The target is a YbaB/EbfC family nucleoid-associated protein from Actinomycetaceae.

Target sequence: MRVSAEGVTCVSWTGCRANSYIRCVDEFDGAHDAVDCQVAGAERHAQAAVSFQRRAEDTCGSGSSRDRIVTVHVDHSGHLDRIEFAAQVSTLSKSQLTSSVMEAYRAALSDVRTQMVAVASEIFGADSPTVRKLADQ

Starting minibinder: QEFSFVEKVFIYFLIELLEEGYDIDFLKKAIIRIFEKYKKSDKESEKGEIFLDIFEEAFEEAEKRKQ

Structure prediction before any mutation:
């Protein structure tokens, strides 16, 4: 919570939670320090949001049908990127192939969503109400 | 009107910050400043515009839910 031994940490205690509260801290002119702490907190949160978007854009997902004959890859938006077939695909009827492709696609979408929830948890904190609301969906 | 996953993350994130007492104008200024850094890259300028649009929609929705 504190920033350093001699003293700081913004803090916490207000919107900064962090640390530093106290240390930035020492003898301090409160008006200037309070504004600086709120500005630093806002910048830290904005950087977290940018980091989330960048990591989300680098996320892609994949999924396979239960018979593992079809594997589908999607980008972070869920757009289809690639479909791969195992050699056994030649044994499937048209209906079986359709079902396997859709099953693999749904698994790929679930994979990318799971990864994006994990990224949000890493950046915003696993206990964040934001992450809990997203995970419950 | 359905929000994308990224938009939902930003809406919930902003609501949480407003409940913690952050001044929303400071948040907007900070986001705009980071975004101007992105806009100076030719490759990233379109992404910067899309990011700002997502945040503006998320701010509007977060303010509605706070009321």
């Amino acid at each position: 919570m504190r920033v350093s031994a001699e003293g700081v940490t913004c803090v916490s205690w207000t919107g900064c939670r962090a640390n530093s509260y106290i240390r930035c801290v020492d003898e301090f002119d409160g008006a200037h320090d309070a504004v600086d702490c709120q500005v630093a907190g806002a910048e830290r949160h904005a950087q977290a949001a940018v980091s989330f978007q960048r990591r989300a854009e680098d996320t892609c997902g994949s999924g396979s049908s239960r018979d593992r004959i079809v594997t589908v890859h999607v980008d972070h938006s869920g757009h289809l990127d690639r479909i791969e077939f195992a050699a056994q695909v030649s044994t499937l009827s048209k209906s079986q192939l359709t079902s396997s492709v859709m099953e693999a696609y749904r698994a790929a979408l679930s994979d990318v969503r799971t990864q994006m929830v994990a990224v949000a948890s890493e950046i915003f904190g696993a206990d964040s109400p934001t992450v809990r609301k997203l995970a419950d969906q | 009107q359905e929000f994308s996953f990224v938009e939902k993350v930003f809406i919930y994130f902003l609501i949480e910050l407003l409940e913690e007492g952050y001044d929303i104008d400071f948040l907007k200024k900070a986001i705009i400043r980071i975004f101007e850094k992105y806009k100076k890259s030719d490759k990233e300028s379109e992404k910067g515009e899309i990011f700002l649009d997502i945040f503006e929609e998320a701010f509007e929705e977060a303010e509605k839910r706070k009321q």

All structures and outcomes here come from computation, and none has been measured by experiment.

What does V6I/E20Q do to the starting binder?

Result: The mutant scores above it and becomes the parent. In the binder's first helix, Val6 touches only the target's Phe52, while the longer Ile6 also reaches Ala56 and Met116. Position 20 hardly meets the target in either form, so the added hydrophobic contact is the likelier cause.

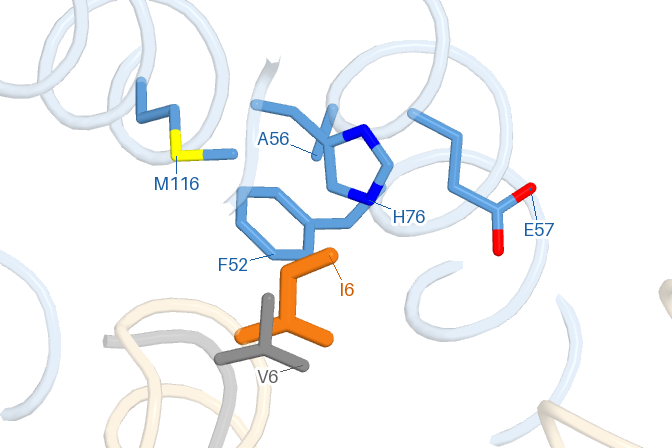
V6I beside target Phe52, Ala56 and Met116, with the old side chain gray, the new one orange and target residues blue. These views use one predicted model apiece and draw its polar contacts as dashes; a bond that most other predictions lack is treated as absent in the text.

How does F13L/Y38M compare with this parent?

Result: It is predicted to bind more tightly, and both replacements stay. Leu13 gives up the ring's contacts with target His45 and Ala49, keeps Phe124 and gains a backbone hydrogen bond to Thr130. In the second helix, Met38 lies against target Val50, where tyrosine met Arg54. Either replacement could be responsible.

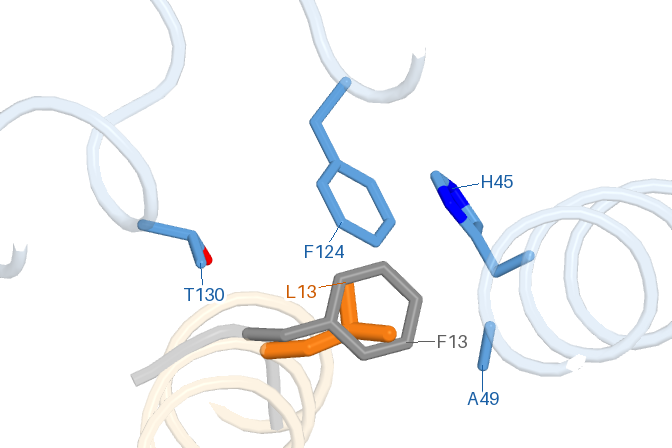
F13L with target His45, Ala49, Phe124 and Thr130.

What happens with V9Y/L17Q?

Result: The mutant scores far below the parent, with no reliable bound structure. The parent's Val9 sits among target Phe52, Phe124 and Leu134, and Leu17 rests on His45. Tyrosine may overfill that hydrophobic pocket, though the polar glutamine could also contribute.

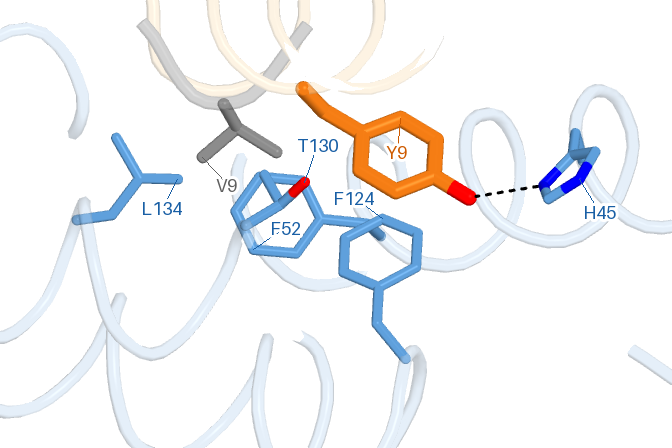
V9Y with target Phe52, Phe124 and Leu134.

And L13F/D25E/E44K/E56I?

Result: Predicted binding is much weaker, and the binder cannot be placed confidently. Lys44 puts a positive charge where glutamate paired with target Arg54, a plausible cost. Phe13 was accommodated in earlier designs, and positions 25 and 56 had no stable target contacts to lose.

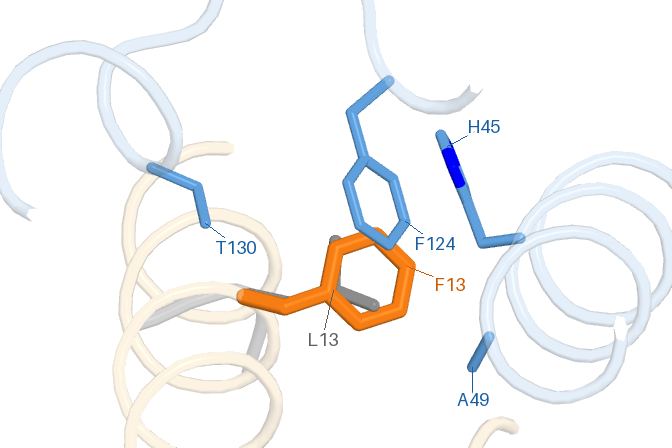
L13F near target His45, Ala49, Phe124 and Thr130.

What is the effect of Y12E/L17H/I32R/F55Y?

Result: The combination is predicted to weaken binding greatly. Glu12 forms a salt bridge with target Lys133 but loses the ring's contacts with Leu134 and Gln137. His17 stays against target His45, Tyr55 shifts from Ala49 to hydrogen bond with His45, and Arg32 makes no lasting contact. The new polar bonds may be poor compensation for lost packing.

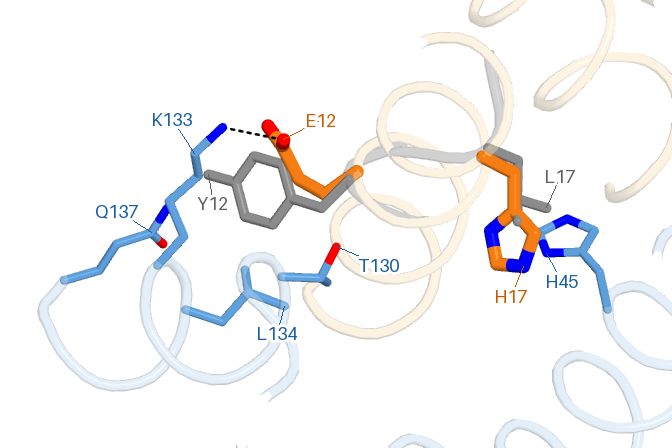
Y12E and L17H with target His45, Thr130, Lys133, Leu134 and Gln137.

How does F5V/F51A fare?

Result: It scores below the parent. Val5 keeps target Met116 and Leu134 but misses Phe52 and Val117. In the third helix, Ala51 only grazes target Gln53, whereas phenylalanine also covered Ala49 and Val50. Both smaller side chains probably leave greasy surface uncovered.

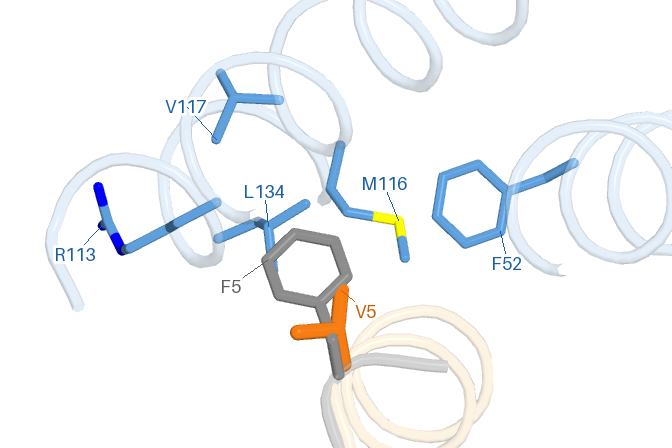
F5V with target Phe52, Met116, Val117 and Leu134.

What about Y12F/K47E/I50R/I54S?

Result: These replacements are predicted to strengthen binding, giving a new parent. Phe12 keeps tyrosine's packing, losing only the hydrogen bond to target Gln137. Positions 47 and 50 previously just brushed the target, but Glu47 now forms a salt bridge with its Arg54, and Arg50 with its Glu57. Ser54 makes no steady contact. Charge matching is a likely explanation, although it is not tested alone.

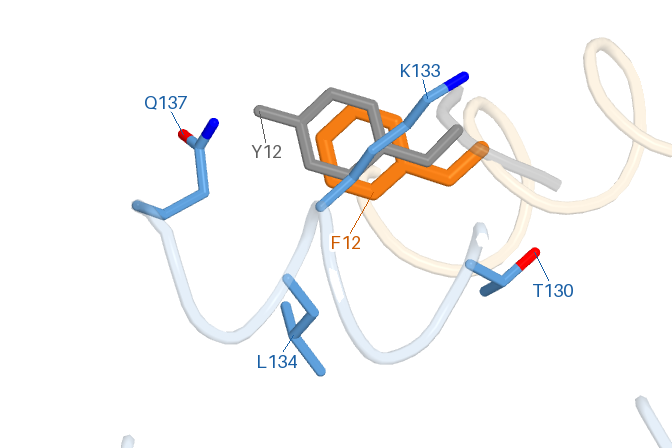
Y12F with target Thr130, Lys133, Leu134 and Gln137.

Where does F10H/E16G land?

Result: Far below the parent. His10 exchanges packing on target Ala49 for a hydrogen bond to Gln53. Gly16 loses glutamate's contact with Pro129 and its hydrogen bonds to Thr130, and binder residues 12 and 13 lose their backbone bonds to Thr130 too. Glycine may also loosen the helix.

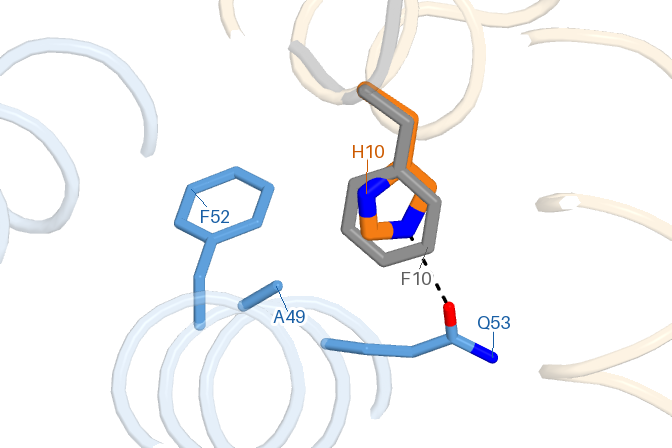
F10H with target Ala49, Phe52 and Gln53.

What follows from F10Y/R33H/E44A/E56K?

Result: The mutant is predicted to bind much more weakly. Tyr10 keeps target Ala49 and adds hydrogen bonds to its backbone and to Gln53. However, His33 and Ala44 give up salt bridges to target Glu43 and Arg54, respectively, while Lys56 finds no partner. Those losses may outweigh the new bonds, or position 10 may disfavor polar groups.

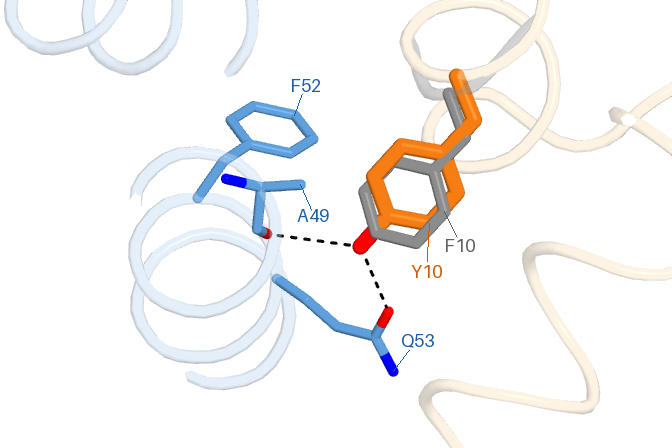
F10Y with target Ala49, Phe52 and Gln53.

What does Y22D/D23Y do in the loop after the first helix?

Result: It scores far below the parent and yields no trustworthy complex. The parent's Tyr22 covers target Gln38, Gly41, Ala42 and His45, while the backbone of Asp23 bonds to Gln38. Moving the ring one position along probably removes this anchor.

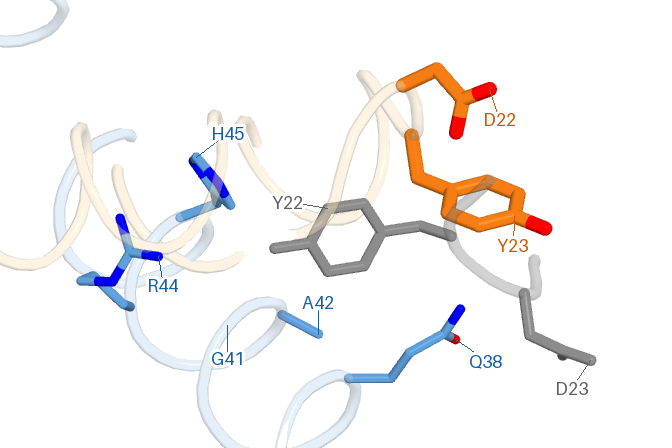
Y22D and D23Y laid onto the parent's pose, near target Gln38, Gly41, Ala42 and His45.

How does the binder respond to A30G/K43D?

Result: Tighter binding is predicted, so this mutant becomes the parent. Gly30 only skims target Ala42 and Glu43, where alanine packed, but binder Lys29 and Arg33 now reach Val39, and Ile34 reaches Glu43. Removing the methyl group may let the helix settle closer. Binder position 43 has no stable target contact before or after.

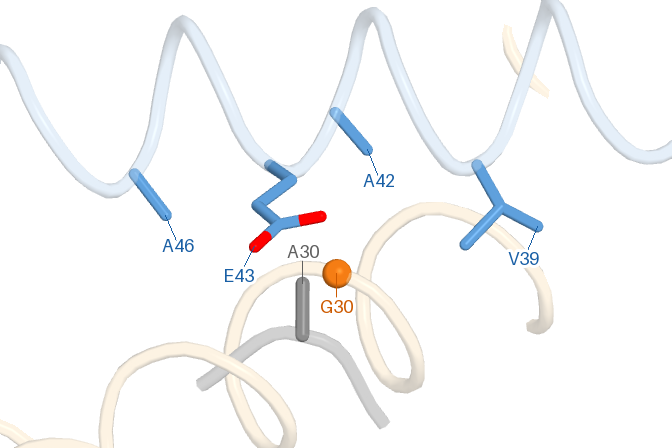
A30G with target Val39, Ala42, Glu43 and Ala46.

What comes of L13V/E16S/L17S/E44N?

Result: Binding is predicted to weaken sharply, and no dependable structure emerges. All four side chains shrink or lose charge at working positions: in the parent they meet target Phe124, Thr130, His45 and Arg54, respectively. Their separate costs cannot be told apart.

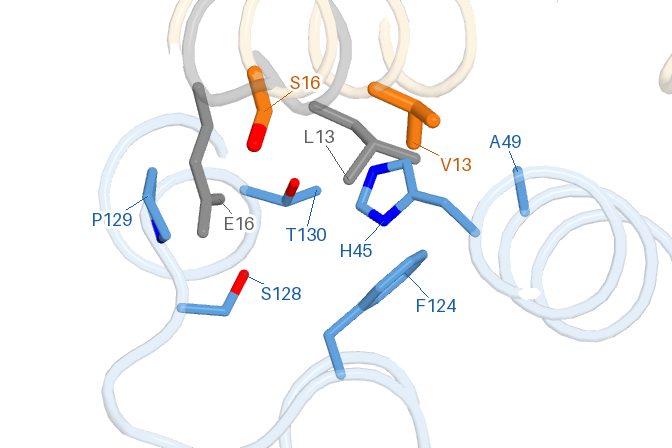
L13V and E16S near target Phe124, Pro129 and Thr130.

What does I15Q/K29R change?

Result: It scores about level with the parent, which is kept. Gln15 hydrogen bonds to target Lys133, which isoleucine scarcely reached, while Arg29 loosens lysine's contact with Val39. These changes may cancel, or both may be minor.

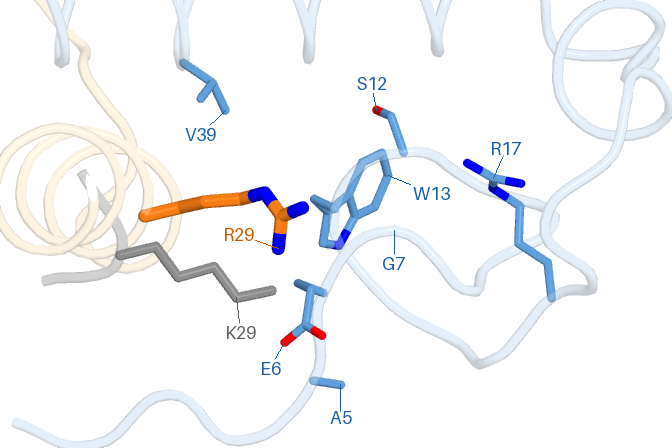
K29R near target Glu6, Gly7 and Val39.

And F26A/K37A?

Result: Predicted binding is essentially unchanged, and the parent stays. Ala26 loses target Val35 but keeps Gln38 and Val39. Binder residues 37 and 33 both lose their salt bridges to Glu43. Those bridges look dispensable here, so Arg33's lost bridge is a doubtful explanation for the earlier drop with R33H.

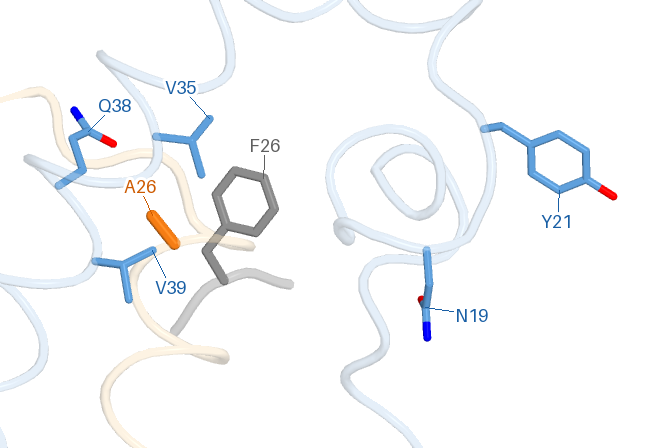
F26A with target Val35, Gln38 and Val39.

How does F5W/G30N compare?

Result: It is predicted to bind more weakly. Trp5 keeps target Arg113 and Met116, trading Val112 for Leu134 and Gln137. Asn30 presses on Ala42, and the binder loop loses its backbone bonds to Gln38 and its contact with His45. Bulk at position 30 may push the loop away, though tryptophan could share the blame.

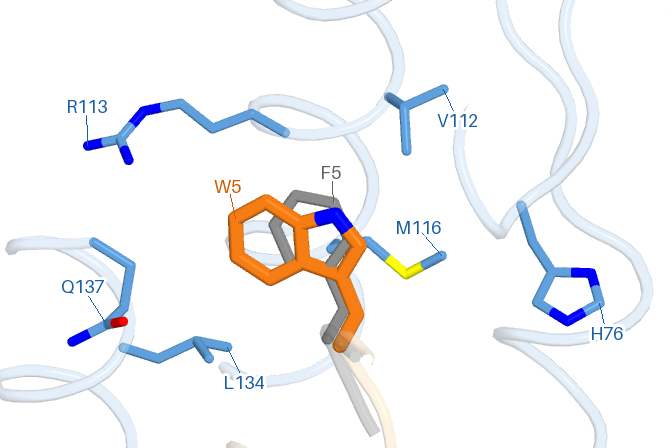
F5W with target Val112, Arg113, Met116, Leu134 and Gln137.

What is the outcome of F5M/D23S?

Result: It scores on a par with the parent and is not adopted. Met5 keeps target Arg113 and Met116 and exchanges Val112 for Leu134, suggesting that a flexible hydrophobic chain can substitute for the ring. Ser23 retains the backbone bond to Gln38 and adds a side-chain one.

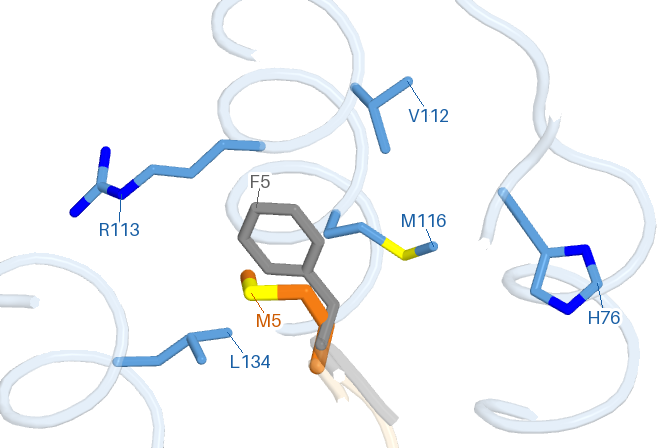
F5M with target Val112, Arg113, Met116 and Leu134.

The best design carries V6I/Y12F/F13L/E20Q/A30G/Y38M/K43D/K47E/I50R/I54S. It scores far above the start, with a confidently modelled interface.

Final sequence: QEFSFIEKVFIFLLIELLEQGYDIDFLKKGIIRIFEKMKKSDDESEEGERFLDSFEEAFEEAEKRKQ

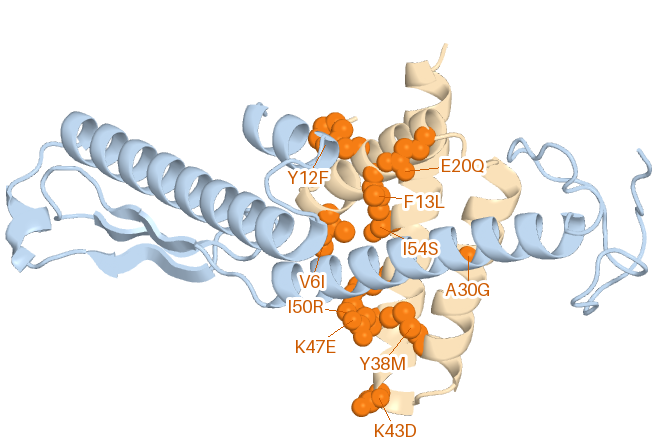
The final complex, with the target pale blue, the binder pale orange and side chains that differ from the start as orange spheres.

Most replacements came in groups, so the lessons for single positions are inferences. The predictions favor a hydrophobic first helix on the binder: phenylalanine or methionine at 5, Ile6, a compact Val9, rings at 10 and 12, Leu13 and Leu17. Together these cover the target from His45 and Ala49 across to Met116, Phe124 and Leu134, with binder Glu16 bonding to target Thr130.

Further along the binder, they favor Tyr22 against target His45, a tiny residue at 30, and Met38 and Phe51 over target Val50. Binder Glu44 and Glu47 complement target Arg54, and binder Arg50 complements Glu57. Binder positions 15, 26, 29 and 37 appear more forgiving.

The changes to avoid, by these predictions, are crowding positions 9 and 30, cutting back the side chains at 16, 22 and 51, removing the negative charge at 44, and trading hydrophobic packing for polar bonds.